User: Which surface does this minibinder cover? It has 89 residues, and its target is a bacterial gamma-butyrobetaine hydroxylase-like N-terminal domain-containing protein.

Target sequence: MTMSNNLFIKEFETMNDFILVSFSDETESIIPLEILRKKCPCADCSGEVDALGNLYKGPTKKLNDSSFQINGIQPVGYYGLRPFWKDGHSTGIFTIELLKELSE

Starting binder: QSAKDRKFMRFLKRVAKSKSFMKYVKKGKLLRLVKQFESVAVVKFYKRILKRKLKKEKGKNRKVIKKNLKQADKLLKKVKKKEKKKKQQ

Backbone model:
Amino acid sequence: MTMSNNLFIKEFETMNDFILVSFSDETESIIPLEILRKKCPCADCSGEVDALGNLYKGPTKKLNDSSFQINGIQPVGYYGLRPFWKDGHSTGIFTIELLKELSE
Amino acid sequence: QSAKDRKFMRFLKRVAKSKSFMKYVKKGKLLRLVKQFESVAVVKFYKRILKRKLKKEKGKNRKVIKKNLKQADKLLKKVKKKEKKKKQQ
């Protein structure tokens, strides 16, 4: 068994307008909060795909300054983070894979 | 501001030891973060990290580190000038 099979989030922190995430594989993600919010994976932000592959996206609420500010972040197991935004949005769960992708 | 600077410098130290360091140096992302702090101490700390890495680096990354050091030098002059103006007011 290798350490690569035990991938988890070691620590995370917001600083200025960034989130900083450390992973067990000795890598780090630095993600602007604006990007994190705009790429939220929840159904309301990213839409839903039906069984036929059609994307359904309802009216998108306008984001304001509070939409990019963090009230808190809740770990989801060892593999994800759930931001609580000041505009009340909290339905997105960011997995390690997504957090790494957004740091690119 | 001083506590915030120390916290960020601890983060820089951690990233410098990580596999992600050169990725963020190449993208200029660390320098952009350093710039946001507008702090002589933070810029000097980042320069020390870059100089330490340069001593150990043997490949193509040497050019990238040297470029970042040159940019950090320009930033340091800018931040020092800004701090002098604030003290004179």

Model: It covers a set of strands and their connecting loops. There the target's acidic E11, E13 and E28 lie beside a hydrophobic patch of M15, F18, L20 and I30. The binder meets this surface with three helices and a loop. All structures and outcomes discussed here are computed, and none has been checked by experiment.

User: What does L33Y do in the binder's third helix?

Model: Predicted affinity stays about level. Like leucine, the tyrosine rests against the target's F18 and I30, and it adds a hydrogen bond to the target's E104. The larger ring appears to fit, but the new bond brings no clear benefit, so the starting sequence remains the working design.

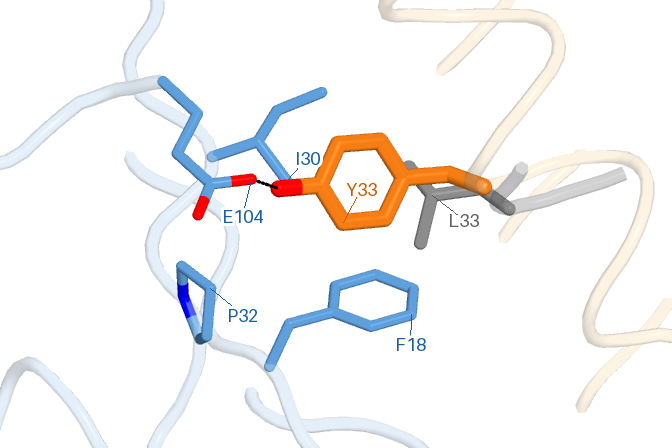
L33Y beside target F18, I30, P32 and E104, with the old side chain in gray, the new one in orange and target residues in blue. Here and below, any dashes link polar atoms that lie close in one sampled model; the text counts only contacts that most of the models share.

User: How about K7R/F11R in the first helix?

Model: The modelled interaction gets stronger, and this variant becomes the working design. Binder R7 keeps the lysine's salt bridge to target E13 and its packing against E13 and M15. At binder position 11, phenylalanine lies against the target's L20 and I30. Arginine still touches L20, forms salt bridges with target E11, E13 and E28, and hydrogen-bonds to the L20 backbone and to S22, which loses its bond to binder R14. A positive charge among these glutamates plausibly explains the gain, though the variant does not separate the two substitutions.

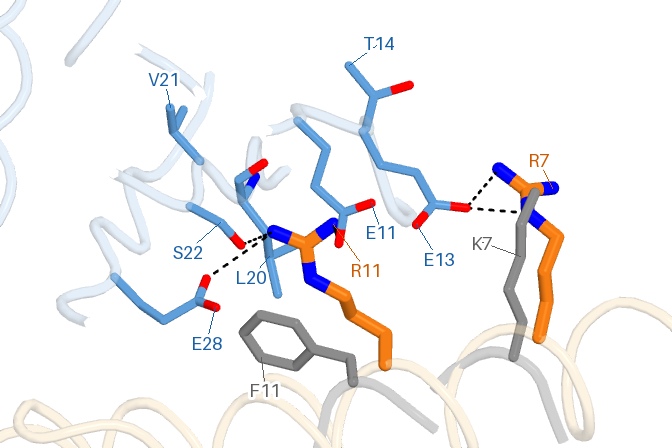
K7R/F11R with target E11, E13, L20, S22 and E28.

User: What happens with S20N in the binder's loop?

Model: Predicted affinity rises, so N20 joins R7 and R11 in the working design. Serine and asparagine both hydrogen-bond to the backbone of target E28, but the packing moves from E28 to T27. Binder S18 also replaces K19 against target T27, and binder L33 reaches target M15. The slightly longer polar side chain may seat the loop better along this strand.

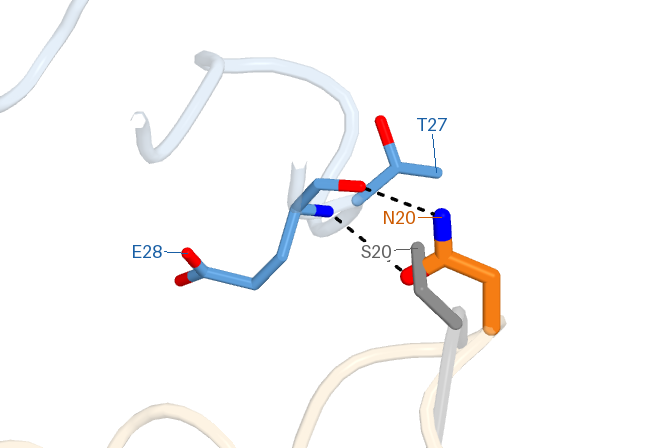
S20N next to target T27 and E28.

User: And R11H?

Model: It is computed to be roughly neutral, and R11 stays. Histidine touches the target's L20 and hydrogen-bonds to E13, giving up the arginine's salt bridges. The backbone bond between binder K19 and target E26 also goes, while binder R14 and S18 gain hydrogen bonds to target S22 and E28, respectively. These may compensate, which suggests that a polar residue can serve here without salt bridges.

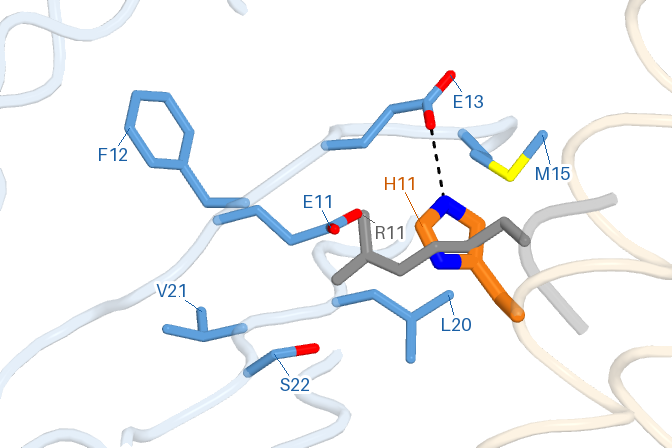
R11H among target E11, E13, M15, L20 and S22.

User: What comes of R7L/R11M?

Model: The pair is predicted to destabilize the complex greatly and is dropped. Leucine still lies against target E13 and M15, and methionine against target E11, M15 and L20, but the salt bridges and hydrogen bonds of both arginines disappear. Binder K19 also loses its hold on target E26. Covering carboxylates with nonpolar groups is probably costly, although the blame cannot be divided between the substitutions.

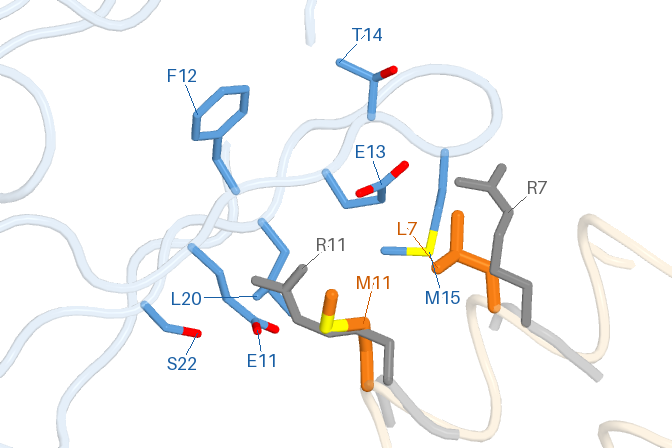
R7L/R11M with target E11, E13, M15, L20 and S22.

User: How does R7K/Y24F compare?

Model: The modelled interaction hardly changes, and the working design is kept. Lysine preserves the salt bridge to target E13 and the contact with M15. In the second helix, phenylalanine still covers the target's E28, S29 and I30 but, lacking a hydroxyl, loses the hydrogen bonds to S103 and to the E28 and I30 backbone. Those bonds seem to add little, unless the two substitutions offset each other.

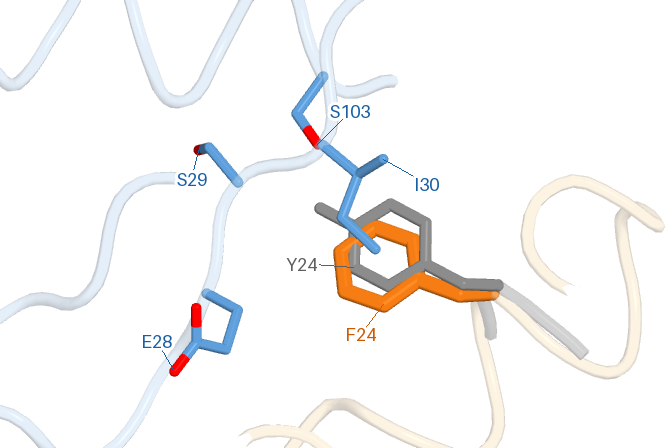
Y24F against target E28, S29, I30 and S103.

User: What about K19H in the loop?

Model: Predicted affinity falls sharply, so K19 is retained. The lysine leans on target E26, and their backbones share a hydrogen bond, whereas histidine only grazes target T27. Binder S18 and N20 also lose their packing against T27. Since the backbone bond vanishes in R11H at no clear cost, the wider loosening of the loop is the likelier cause.

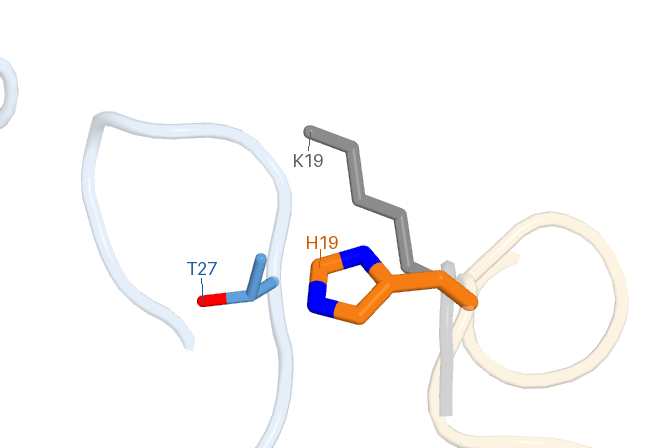
K19H near target T27, with the old binder laid onto the new pose.

User: What is the effect of V15I in the first helix?

Model: It leaves predicted affinity about where it was, and valine stays. Either side chain sits against target E28, so the extra carbon finds no new partner. Binder Y24 loses its contact with target S29 and its bond to the I30 backbone, with no evident penalty.

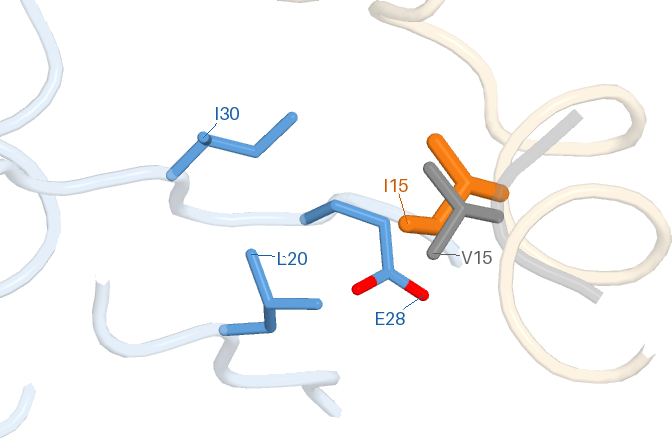
V15I with target L20, E28 and I30.

User: And R14K, one residue earlier?

Model: This substitution is computed to be strongly unfavorable and is not kept. Lysine makes the same salt bridge to target E11 as arginine, so the direct contact does not explain the result. Nearby, binder R11 loses its salt bridge to target E28 and its bond to the target's L20 backbone. Arginine's broad guanidinium group may help organize this polar cluster, but that is only an inference.

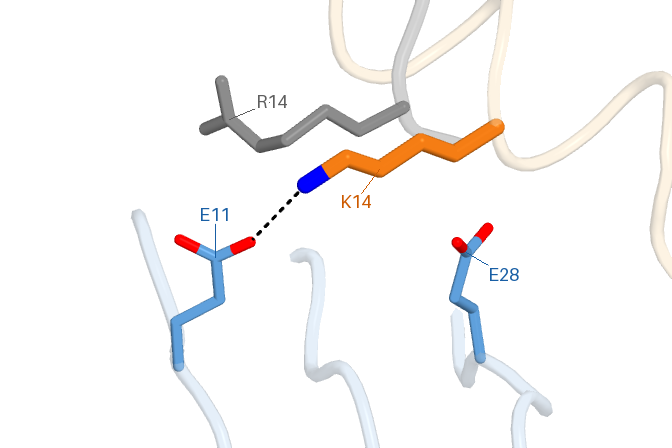
R14K beside target E11 and E28.

User: What does R7M do?

Model: The modelled interaction gets much weaker, and R7 remains. The arginine pairs with target E13 and lies along E13 and M15. With methionine, the binder cannot be placed reliably, so its contacts are unknown. Taken with the lysine and leucine variants, this suggests that binder position 7 needs a positive charge.

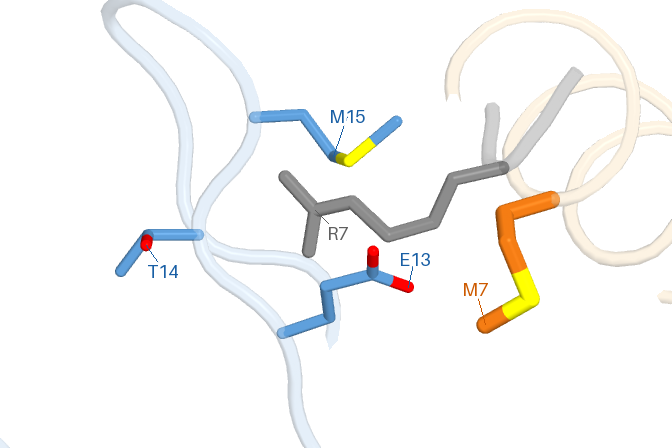
R7M with target E13, T14 and M15.

User: How does R11F/V15I fare?

Model: Predicted affinity falls, and neither substitution is carried forward. Phenylalanine returns to the target's L20 and I30, giving up the arginine's polar links to E11, E13, S22 and E28. Isoleucine touches target E28 as valine does, and binder K19 lets go of target E26. Because V15I alone is about neutral, R11F is the more likely cause.

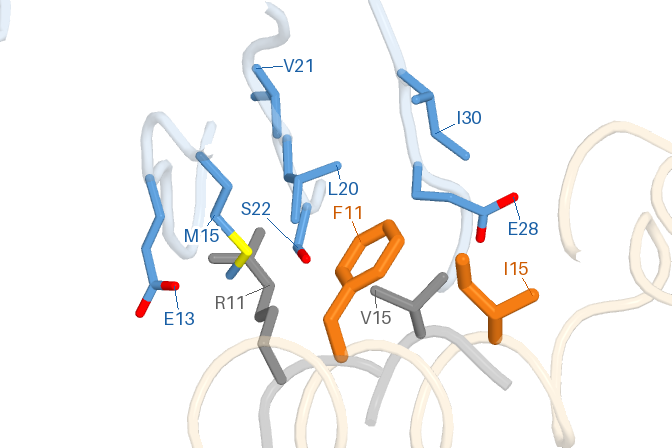
R11F/V15I among target E13, L20, S22, E28 and I30.

User: What happens with R14Q?

Model: It is predicted to destabilize the complex severely, so R14 stays. Glutamine is polar but neutral and cannot reproduce the salt bridge to target E11, and no dependable bound arrangement emerges. Lost charge is unlikely to be the whole story, since lysine also does badly here. Arginine's reach and shape probably matter too.

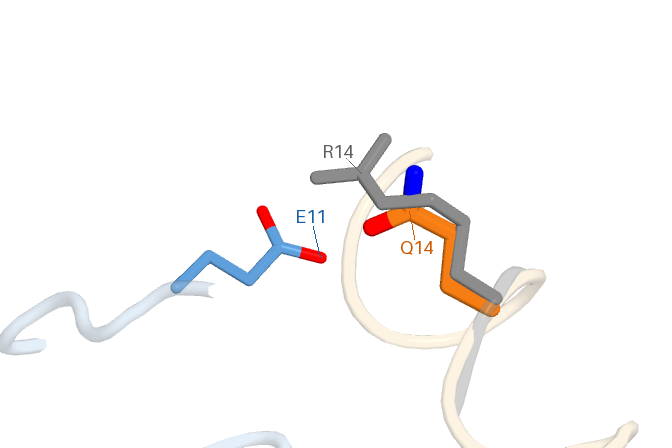
R14Q near target E11, with the variant laid onto the earlier design's pose.

User: And V15Y?

Model: The change is computed to be unfavorable and is set aside. Tyrosine keeps valine's contact with target E28 and extends to I30. However, binder R7 no longer packs against target E13, and binder R11 loses its packing with target E11 and its bond to the L20 backbone. The bulky ring may push the first helix out of position.

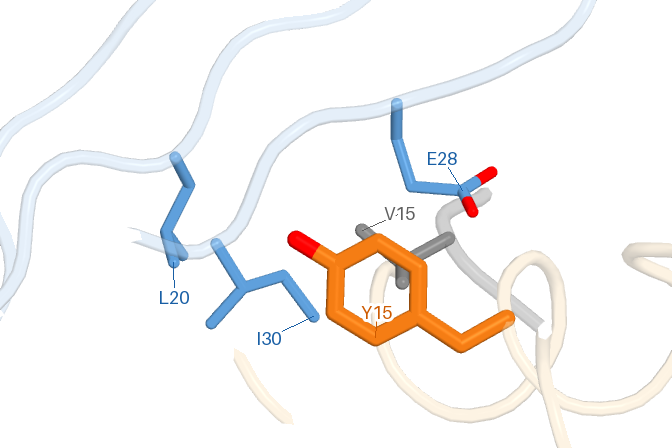
V15Y beside target L20, E28 and I30.

User: What about N20Q?

Model: The modelled interaction gets weaker, so N20 is kept. Glutamine preserves the contact with target T27 and the bond to the E28 backbone, and adds packing against E28. Elsewhere, binder R11 loses its salt bridge to target E13, binder R7 its packing there, and binder S18 its contact with target T27. Accommodating a longer amide may shift the rest of the binder.

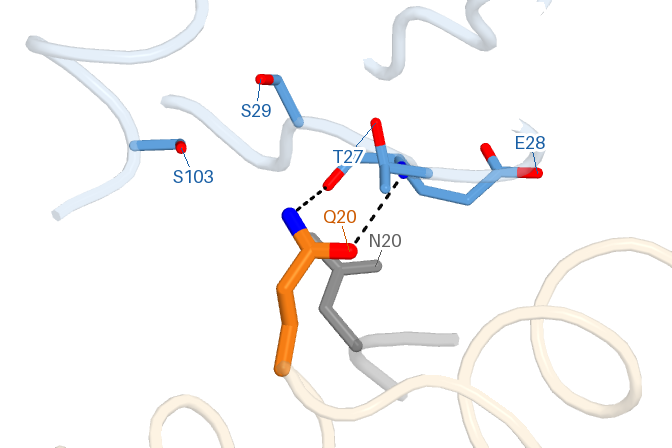
N20Q with target T27, E28, S29 and S103.

User: What does K4R/R11P do in the first helix?

Model: Predicted affinity falls steeply, and the variant is discarded. In the working design, K4 hydrogen-bonds to target N16 and R11 engages the target's glutamates, but the variant's placement is too uncertain to assign contacts. Proline removes a charge and tends to break helices, making it the natural suspect, though K4R is not examined alone.

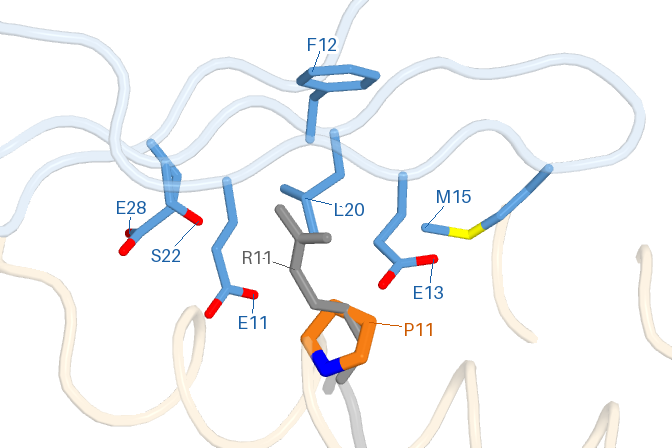
R11P among target E11, E13, L20, S22 and E28.

User: How about V15A?

Model: The modelled interaction gets far weaker, and the working design keeps V15. Valine rests against target E28, while the alanine variant has no trustworthy bound position from which to read contacts. A lone methyl group may be too small to support the first helix there. Together with the isoleucine and tyrosine variants, this points to a position suited to a medium-sized side chain.

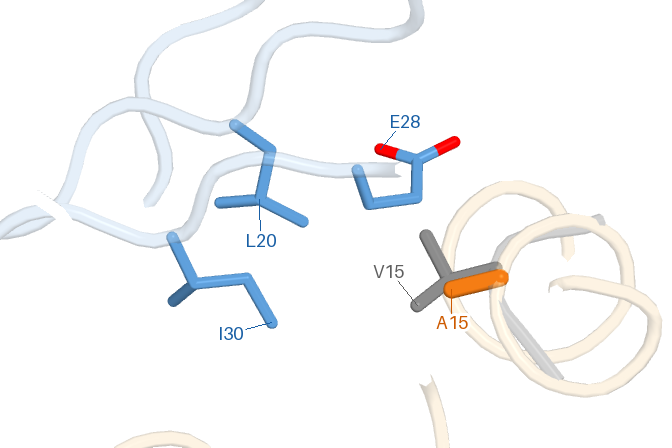
V15A near target L20, E28 and I30, with the variant laid onto the earlier design's pose.

User: What comes of Y24N in the second helix?

Model: It is predicted to stabilize the complex, and N24 enters the working design. Asparagine keeps the hydrogen bond to the target's E28 backbone and the contact with I30, while shedding tyrosine's other contacts, including those with S29 and S103. Binder K29 and L30 now settle against target I30, and binder Q36 bonds to the backbone of target D17. A smaller residue that retains the backbone bond may let the third helix sit more closely.

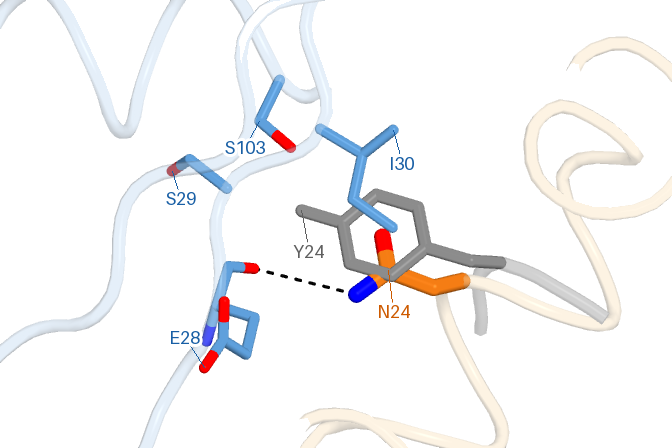
Y24N beside target E28, S29, I30 and S103.

User: How does R11F/N20S compare?

Model: Restoring these starting residues is computed to be highly unfavorable, so the working design stands. Phenylalanine trades the arginine's polar network for contact with target L20 and I30. Serine hydrogen-bonds to target E28 but loses the packing with T27, and binder N24 loses its bond to the target's E28 backbone. Earlier variants suggest that both substitutions contribute, in unknown shares.

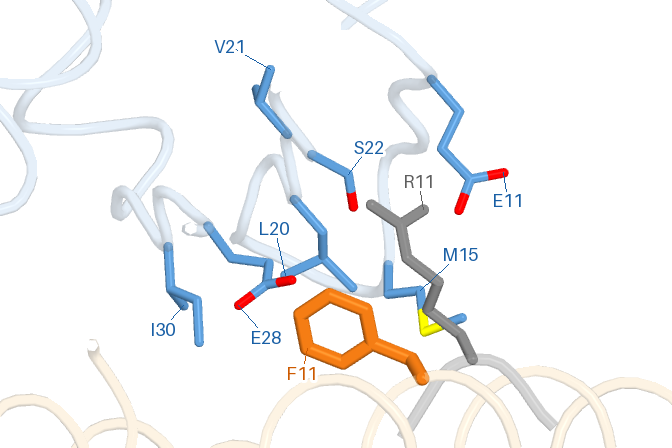
R11F with target E11, L20, S22, E28 and I30.

User: Which design comes out best overall?

Model: The one carrying K7R/F11R/S20N/Y24N, whose modelled interaction is far stronger than the starting design's and whose interface is predicted with confidence.

Final sequence: QSAKDRRFMRRLKRVAKSKNFMKNVKKGKLLRLVKQFESVAVVKFYKRILKRKLKKEKGKNRKVIKKNLKQADKLLKKVKKKEKKKKQQ

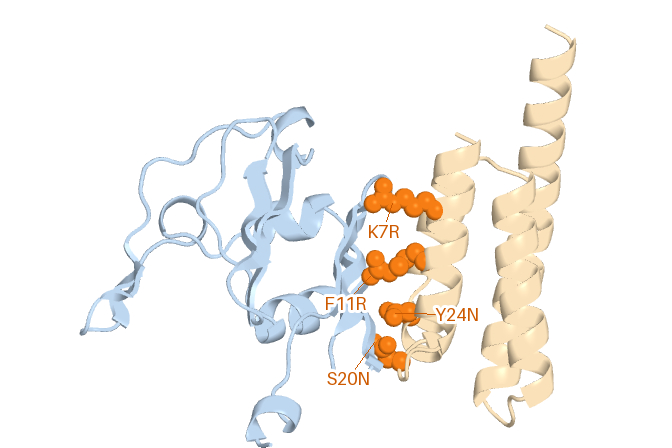
The whole final complex, with the target in pale blue, the binder in pale orange and the side chains of K7R/F11R/S20N/Y24N as orange spheres.

User: What does this target want from a binder?

Model: The predictions favor a first helix that meets the target's glutamates with charged or polar groups: arginine or lysine at binder position 7, arginine or histidine at 11, and specifically arginine at 14. At binder position 15 they favor a medium, branched side chain such as valine or isoleucine. Along the target's E26 to I30 stretch, they favor binder K19 and the short amides N20 and N24, all bonding to the target's backbone. Binder F8, K29, L30 and L33 cover the hydrophobic patch, though of these only L33 is varied, and it tolerates tyrosine.

They disfavor nonpolar residues at binder positions 7 and 11, lysine or glutamine at 14, a very small or bulky residue at 15, histidine at 19 and a longer amide at 20.